# Mutating a helical minibinder against a DUF86 protein

Target, a DUF86 domain-containing protein from Caminibacter mediatlanticus: MSKFLMYMNELNKHKKIIENIFETIERTYGMPIKETDVEDLVNINIILLDSLEYRFSKFQDTLGKAIKVWFYLKGENVDNLTIIDIINLAEKIGFSINKEIWWRCRSIRNRISHQYEEDYSKITLVVNDIYELFPLLKKVLKELEDRK

Starting binder: MDKLLDEMLKKEYKEIEEAYEKLIKKEKKNDDDDDDAIKTARKMFPIATFFNNNARDDDEDDFFKFYKEKILEFFIELLEKLKELLK

Backbone model:
């Protein structure tokens, strides 16, 4: 029980920060963000975008752990299940998640490096993709909260 | 340690907020909306506000804890820009 509550607390912290990052970007530039605006934002302060990527990745990882622990607490034997097995089980019982959505979210962390100012078009795609995908993951968090 | 950085961030942000308010009032009187330095300051301020609201927490947030000194550098840079624009 305490491990599940720890994950849920972490998820809500990451959620709030991601929401605040997008509120800041929306207020300053608008969403979807344009490539020229990403170049400008990187030149002003890249830490905001680095935080977004970090928070989204942590949110996805922690959400997977929370779902697995939730199944364990409901009496499911999860010891030998992969994360994809867990996502498939969640879909079967009515969670708004599937392996395609999960794979799309996972692929974001492989697509970009923010260490150098070399590819603003890739950064733009990542930011806008997170903007579209994050609400889907937030819905799953809400579903976990409602079923606990 | 982290409390000292949090106090410095709070102090710098307060000065930024006061300087920014003065700049916006001066900008209305001078009709200098096209100045690139003013445009840059207008974009930096909401980002500083985000950090003030999210990076000063005393929780176990490893990401912002790691970057607090660089966030302070950003605040110092912004305040220097605002002071120059107010001259």
């Amino acid at each position: 029980m305490s491990k599940f509550l720890m994950y849920m607390n972490e998820l809500n912290k990451h959620k709030k920060i991601i929401e605040n990052i997008f509120e800041t970007i929306e207020r300053t530039y608008g969403m979807p963000i344009k490539e020229t605006d990403v170049e400008d934002l990187v030149n002003i302060n890249i830490i905001l975008l680095d935080s977004l990527e970090y928070r989204f990745s942590k949110f996805q990882d922690t959400l997977g752990k929370a779902i697995k622990v939730w199944f364990y607490l409901k009496g499911e034997n999860v010891d030998n299940l992969t994360i994809i097995d867990i996502i498939n089980l969640a879909e079967k019982i009515g969670f708004s998640i599937n392996k395609e959505i999960w794979w799309r979210c996972r692929s974001i962390r492989n697509r970009i490096s923010h260490q150098y100012e070399e590819d603003y078009s890739k950064i733009t795609l990542v930011v806008n993709d997170i903007y579209e995908l994050f609400p889907l993951l937030k819905k799953v968090l809400k579903e976990l909260e409602d079923r606990k | 340690m982290d409390k000292l950085l949090d106090e410095m961030l709070k102090k710098e942000y307060k000065e930024i907020e006061e300087a920014y308010e003065k700049l916006i009032k001066k900008e209305k009187k001078n009709d200098d909306d096209d100045d690139d330095a003013i445009k840059t300051a207008r974009k930096m301020f909401p980002i500083a506000t985000f950090f003030n609201n999210n990076a000063r927490d005393d929780d176990e947030d490893d990401f912002f804890k790691f970057y607090k000194e660089k966030i302070l550098e950003f605040f110092i840079e912004l305040l220097e820009k605002l002071k120059e624009l107010l001259k």

The site is largely helical, with hydrophobic target residues such as Ile17, Ile21, Ile44, Ile47 and Leu48 bordered by polar and charged ones such as Asn20, Asp40 and Arg55. The 87-residue binder meets it with helices 2 and 3 and the loop between them.

All structures are computed, and every statement about binding is a prediction from a modeled interface, not a measurement. Each mutant is made from the best design so far and compared with it. Residues belong to the binder unless marked as the target's.

## Serine in place of Ile47, tyrosine of Phe64, lysine of Tyr67 and leucine of Lys70

Ile47 on helix 2 rests on target Asn45. On helix 3, Phe64 meets target Ile17 and Ser51, while Tyr67 and, faintly, Lys70 touch target Ile47. Predicted binding is sharply reduced, and the mutant has no reliable placement. Lost hydrophobic packing may be responsible, but no single mutation can be blamed.

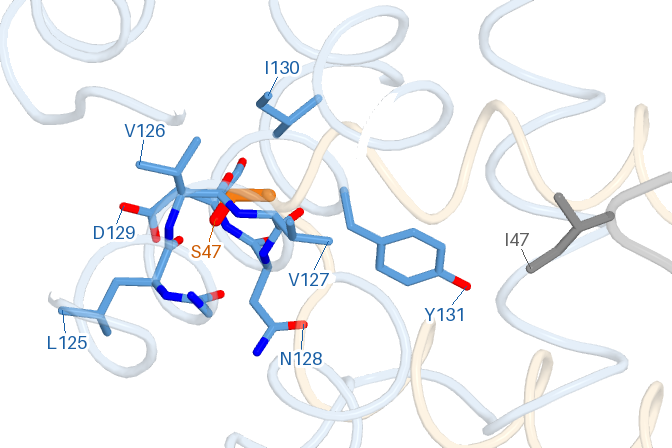
Serine in place of Ile47, overlaid on the earlier pose, with target Thr124 to Tyr131 drawn (old side chain gray, new orange, target blue). The close-ups each come from a single predicted structure, whose polar contacts are dashed; only those that persist from model to model count as bonds in the text.

## Glutamate in place of Arg56

Arg56, on helix 2, has no lasting target contact. Predicted affinity falls. Glu56 makes none either, but Glu60 now lies near target Glu10, and Phe63 leaves target Ile47. Reversing a charge beside an already acidic loop may disturb its position.

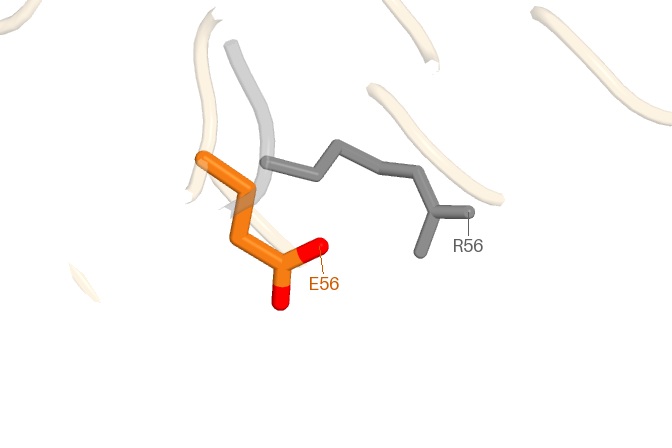
Glutamate in place of Arg56, with no target residue close enough to draw.

## Isoleucine in place of Ala41 and Phe51, leucine of Asp57 and arginine of Leu72

Of these, only Phe51 on helix 2 engages the target, at Asn45 and Ile47. Predicted binding is improved, and this mutant becomes the best design so far. Ile51 keeps the contact with target Ile47, while Leu57 reaches target Lys16 and Ile17. Asn54 also gains target Ile17, and Asp61 hydrogen-bonds to target Tyr54. Leucine plausibly suits the nearby nonpolar surface better than aspartate, though its contribution is not isolated.

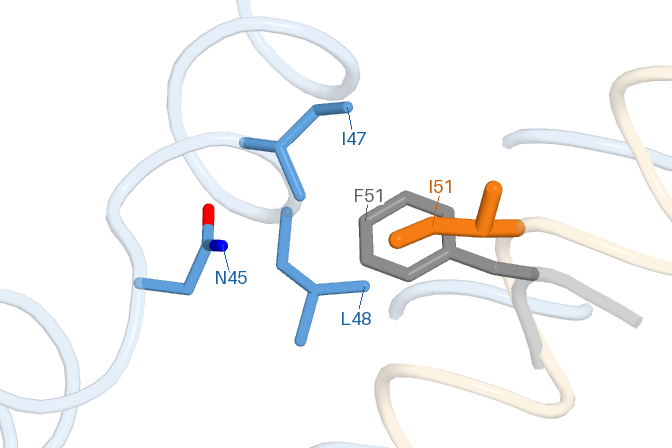
Isoleucine in place of Phe51, with target Asn45, Ile47 and Leu48.

## Alanine in place of Glu27, leucine of Asp32, asparagine of Pro46 and lysine of Asp59

Glu27 on helix 1 and Asp32 in a loop are off the interface. Pro46 on helix 2 grazes target Thr24 and Thr28, and the loop residue Asp59 grazes target Lys13. The mutant scores far below the best design so far. It finds no dependable pose, so contacts cannot explain the loss.

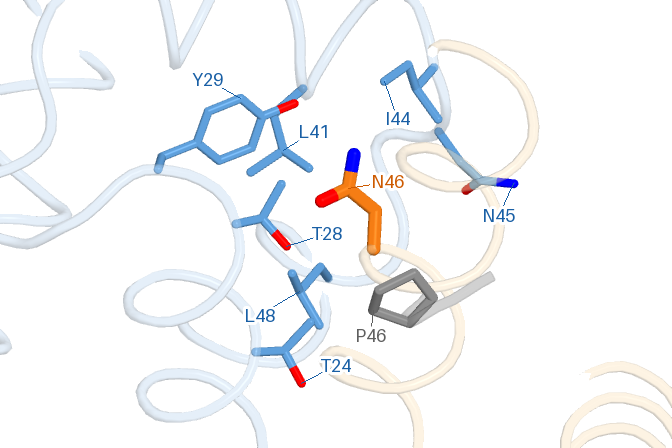
Asparagine in place of Pro46, overlaid on the earlier pose, with target residues including Thr24, Thr28 and Tyr29.

## Glutamate in place of Lys14, aspartate of Pro46, leucine of Ile51 and lysine of Phe66

Pro46 lies lightly against target Thr24 and Thr28, and Ile51 sits on target Ile47; the other two make no steady contact. Predicted binding is reduced. Asp46 forms a salt bridge with target Arg27 and a hydrogen bond to target Thr28, and Leu51 keeps its partner. However, Asn54 loses target Ile17 and Ile71 loses target Ile47, which may outweigh the polar gains.

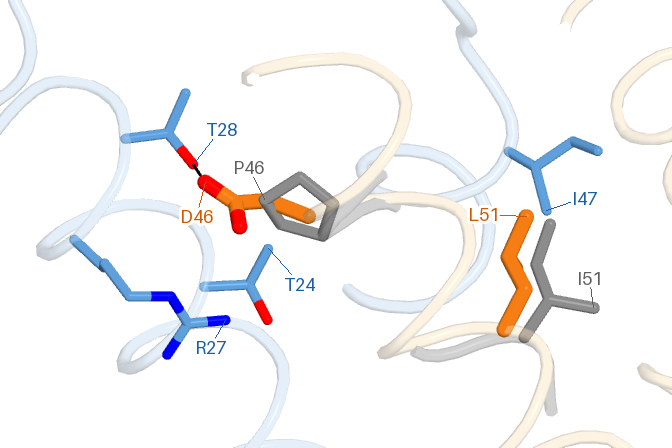
Aspartate in place of Pro46 and leucine in place of Ile51, with target Thr24, Arg27, Thr28 and Ile47.

## Threonine in place of Phe63

Phe63, near the start of helix 3, spans target Ile47, Asp50, Ser51 and Tyr54. Predicted affinity falls steeply. Thr63 reaches only target Ser51, and Asp61 loses its hydrogen bond to target Tyr54. A short polar side chain apparently cannot cover the surface that the ring does.

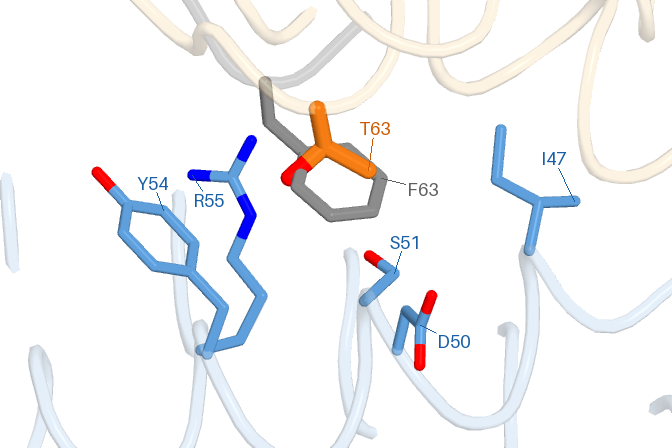
Threonine in place of Phe63, with target Ile47, Asp50, Ser51, Tyr54 and Arg55.

## Proline in place of Tyr67

In the best design so far, Tyr67 lies against target Ile47 and hydrogen-bonds to target Asp50. Predicted binding is greatly reduced. Pro67 holds neither partner, and Asp61 lets go of target Tyr54. Proline removes both ring and hydroxyl, and probably also distorts helix 3.

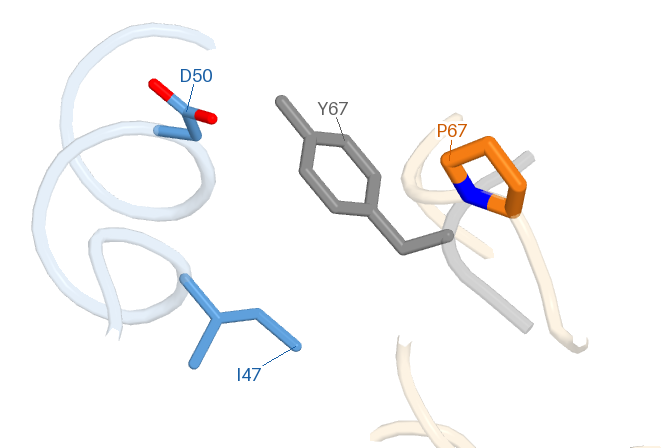
Proline in place of Tyr67, with target Ile47 and Asp50.

## Aspartate in place of Asn54, glutamate of Leu57, asparagine of Asp58 and glycine of Phe64

Asn54 hydrogen-bonds to target Asn20 and touches target Ile17, while Leu57 covers target Lys16 and Ile17. The loop residue Asp58 pairs with target Arg55, and Phe64 meets target Ile47. This mutant scores far below the best design so far. Asp54 only brushes the target and the other three lose contact, so the penalty is probably shared.

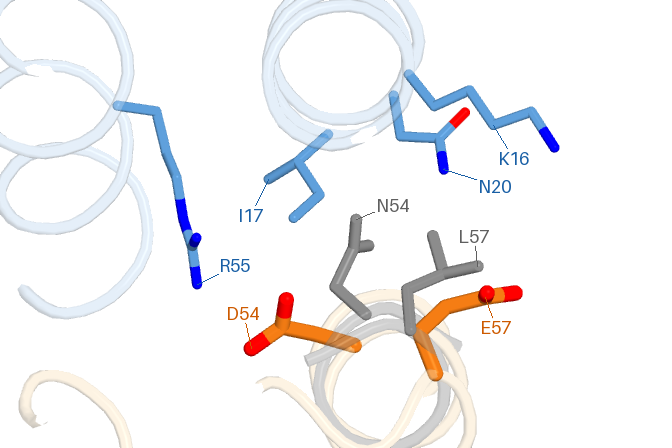
Aspartate in place of Asn54 and glutamate in place of Leu57, with target Lys16, Ile17, Asn20 and Arg55.

## Alanine in place of Glu27, asparagine of Pro46, lysine of Asp59 and aspartate of Phe63

Phe63 has broad contact from target Ile47 to Tyr54, whereas Pro46 and Asp59 are marginal and Glu27 is off the interface. Predicted affinity falls. Asn46 hydrogen-bonds to target Thr28, but Asp63 only skims target Tyr54, and Phe64 and Ile71 leave target Ile47. Given the threonine result, losing the ring is a likely cause.

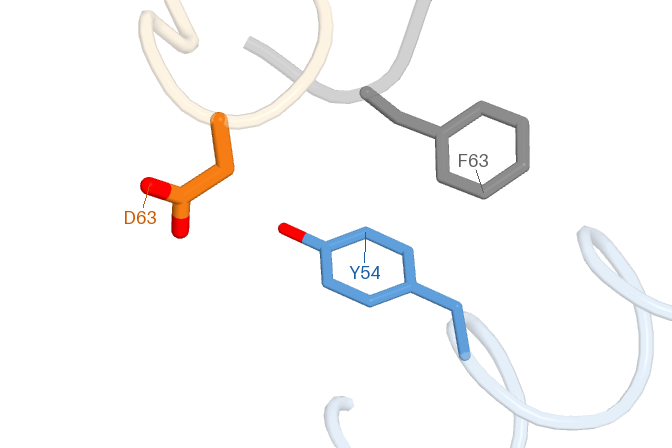
Aspartate in place of Phe63, with the old binder overlaid on the new pose and target Tyr54 drawn.

## Phenylalanine in place of Ile71

Ile71 is among the helix 3 residues gathered around target Ile47. Predicted binding is reduced. Phe71 keeps that contact and Phe74 joins it, but Phe63 loses it, and Asp61 parts from target Tyr54. The larger side chain may crowd its neighbors out of position.

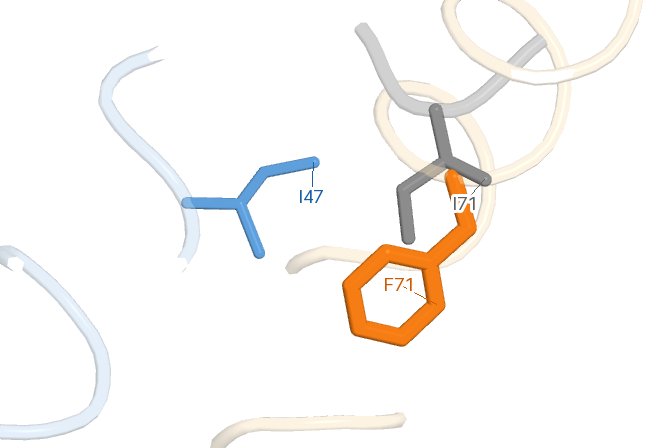
Phenylalanine in place of Ile71, with target Ile47.

## Asparagine in place of Pro46

Pro46 makes only glancing contact with target Thr24 and Thr28. Predicted affinity rises, and Asn46 is carried forward in the new best design so far. It hydrogen-bonds to target Thr28, and the binder's Ile47 gains target Leu41. The amide seems to suit the threonine hydroxyl, and removing proline may also relax helix 2. Two earlier mutants contained this mutation, so their other changes evidently masked its benefit.

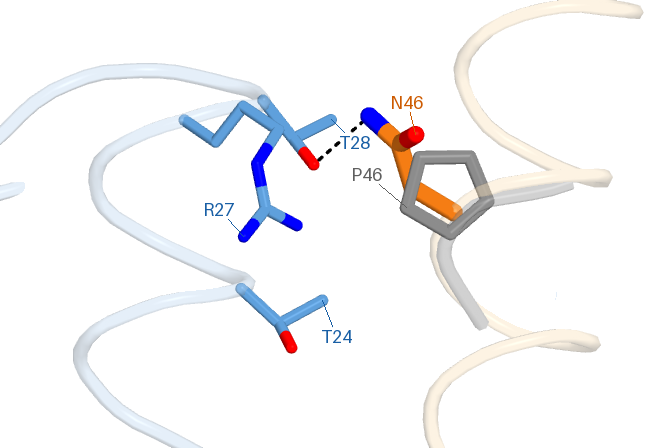
Asparagine in place of Pro46, with target Thr24, Arg27 and Thr28.

## Threonine in place of Ile47, aspartate of Asn54, leucine of Asp61 and asparagine of Phe74

The binder's Ile47 nestles against target Leu41, Ile44 and Leu48, and Phe74 against target Ile44 and Asn45. Asn54 bonds to target Asn20, and Asp61 to target Tyr54 and Arg55. Predicted binding is strongly reduced. Thr47 hydrogen-bonds to target Asn45 and Asp54 pairs with target Arg55, but Leu61 and Asn74 hardly reach the target. The new polar links appear not to repay the lost packing and bonds.

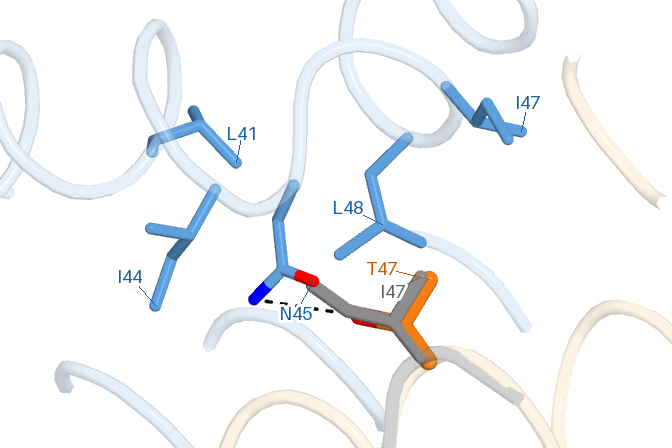
Threonine in place of Ile47, with target Leu41, Ile44, Asn45, Ile47 and Leu48.

## Aspartate in place of Asn46, methionine of Asp61, leucine of Phe64 and serine of Lys70

Asn46 bonds to target Thr28, and Asp61 to target Tyr54 and Arg55. Phe64 rests on target Ile47, and Lys70 grazes target Asn45. Predicted affinity falls a long way. Asp46 keeps the hydrogen bond and adds a salt bridge to target Arg27, but Met61 makes no steady contact and Leu64 very little. Those two losses are the likelier causes.

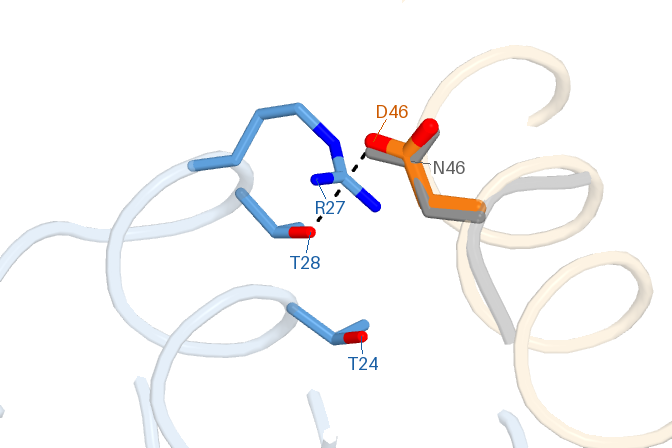
Aspartate in place of Asn46, with target Thr24, Arg27 and Thr28.

## Alanine in place of Leu85

Leu85, near the end of helix 3, is off the interface. Predicted binding is essentially unchanged, and the mutation is not kept. Ala85 also stays clear of the target, which probably explains the tolerance, although Ile47 and Asp61 shed some packing.

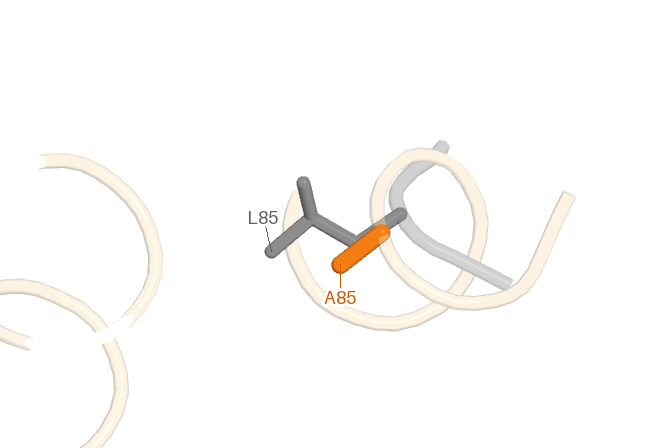
Alanine in place of Leu85, with no target residue close enough to draw.

## Glutamate in place of Asp62

Asp62 begins helix 3 and has no steady target partner. The mutant scores far below the best design so far. Glu62 has no partner either, but the pose shifts: Lys43 leaves target Thr28, Tyr29 and Asp40, while Leu5 and Met8 meet target Tyr54 and Asp50. Aspartate often caps a helix better than glutamate, so the cause may lie in the binder's own structure.

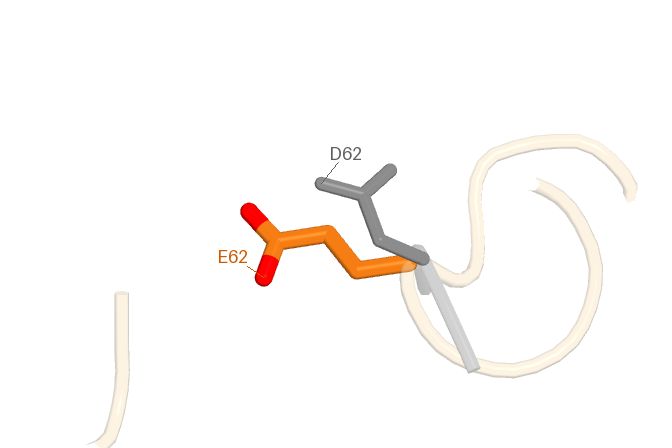
Glutamate in place of Asp62, with no target residue close enough to draw.

## Isoleucine in place of Asp6, tyrosine of Ile51, methionine of Asp58 and glutamate of Lys65

Ile51 touches target Ile47, and Asp58 contacts target Ile17 and pairs with target Arg55; Asp6 and Lys65 are off the interface. Predicted binding is about the same, so the best design so far stands. Tyr51 hydrogen-bonds to target Asn45 and the backbone of target Leu48. Met58 keeps target Ile17 without the salt bridge, and the binder's Ile47 trades its hydrophobic partners for target Asn45. Gains and losses may cancel.

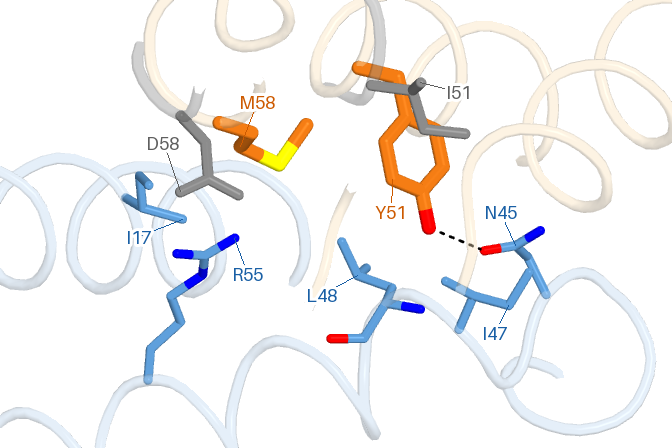
Tyrosine in place of Ile51 and methionine in place of Asp58, with target Ile17, Asn45, Ile47, Leu48 and Arg55.

## Leucine in place of Phe63

The Phe63 ring lies across target Ile47, Asp50, Ser51 and Tyr54. Predicted affinity falls. Leu63, like threonine, retains only target Ser51, though at a smaller cost. Hydrophobicity alone seems insufficient without the ring's breadth.

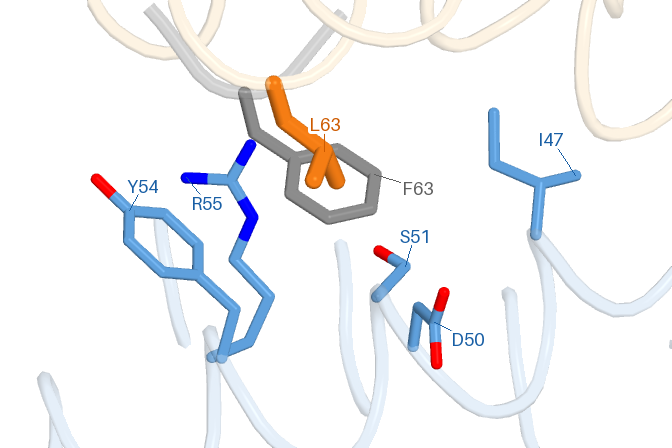
Leucine in place of Phe63, with target Ile47, Asp50, Ser51, Tyr54 and Arg55.

## Serine in place of Asn46

Asn46 hydrogen-bonds to target Thr28. With serine, predicted binding is reduced. Ser46 only brushes target Thr24, Arg27 and Thr28, and is probably too short to make the bond.

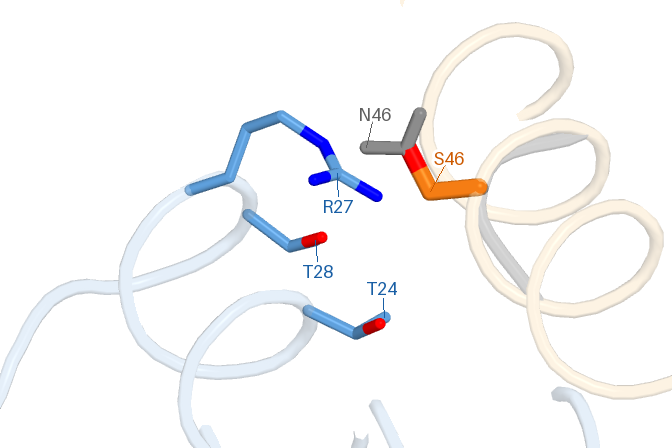
Serine in place of Asn46, with target Thr24, Arg27 and Thr28.

## Tyrosine in place of Lys43, valine of Asn46, asparagine of Phe50 and glutamine of Leu57

Along helix 2, Lys43 pairs with target Asp40, Asn46 bonds to target Thr28, Phe50 covers target Ile17, Asn20, Ile21 and Leu48, and Leu57 meets target Lys16. Predicted affinity falls sharply. Tyr43 and Val46 still pack but lose the polar links, and Gln57 scarcely makes contact. Asn50 hydrogen-bonds to target Thr24 but, of its old partners, keeps only target Leu48. Any of these losses could contribute.

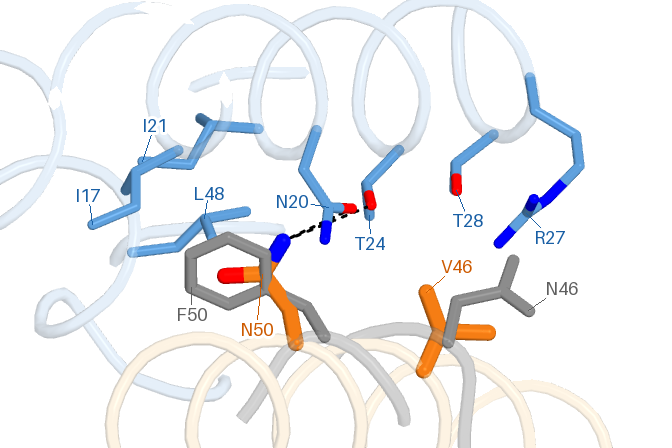
Asparagine in place of Phe50 and valine in place of Asn46, with target residues including Ile17, Ile21, Thr24, Thr28 and Leu48.

## The final design

The best design overall carries Ile41, Asn46, Ile51, Leu57 and Arg72. Its predicted binding is much improved over the start, and its interface is modeled with confidence.

Final binder: MDKLLDEMLKKEYKEIEEAYEKLIKKEKKNDDDDDDAIKTIRKMFNIATFINNNARLDDEDDFFKFYKEKIREFFIELLEKLKELLK

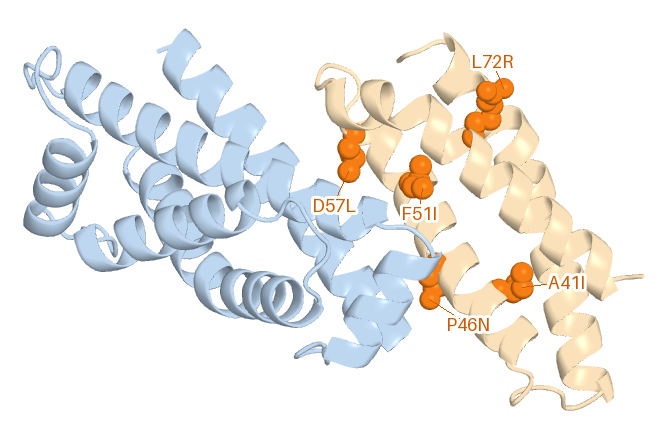
The final complex, with the target pale blue, the binder pale orange and side chains that differ from the start as orange spheres.

## What the predictions favor

The predictions favor hydrophobic packing edged with polar bonds. Single mutations support phenylalanine at 63 across target Ile47 to Tyr54, isoleucine over phenylalanine at 71, and asparagine at 46 to reach target Thr28. They also support Tyr67, which bonds to target Asp50, although the proline comparison may partly reflect helix damage.

Evidence elsewhere comes from combined mutations and is less certain. It favors nonpolar side chains at 47, 50, 57, 64 and 74, with Ile47 and Phe50 covering the target's isoleucines and leucines. It also favors Lys43 opposite target Asp40, Asn54 opposite target Asn20, and Asp61 opposite target Tyr54 and Arg55. Positions 51 and 58 appear more flexible.

The changes to avoid are smaller side chains at 63, proline at 67, and mutations that gain polar bonds at the expense of packing. Arg56 and Asp62 are best kept, since glutamate at either lowers predicted affinity even though neither steadily touches the target.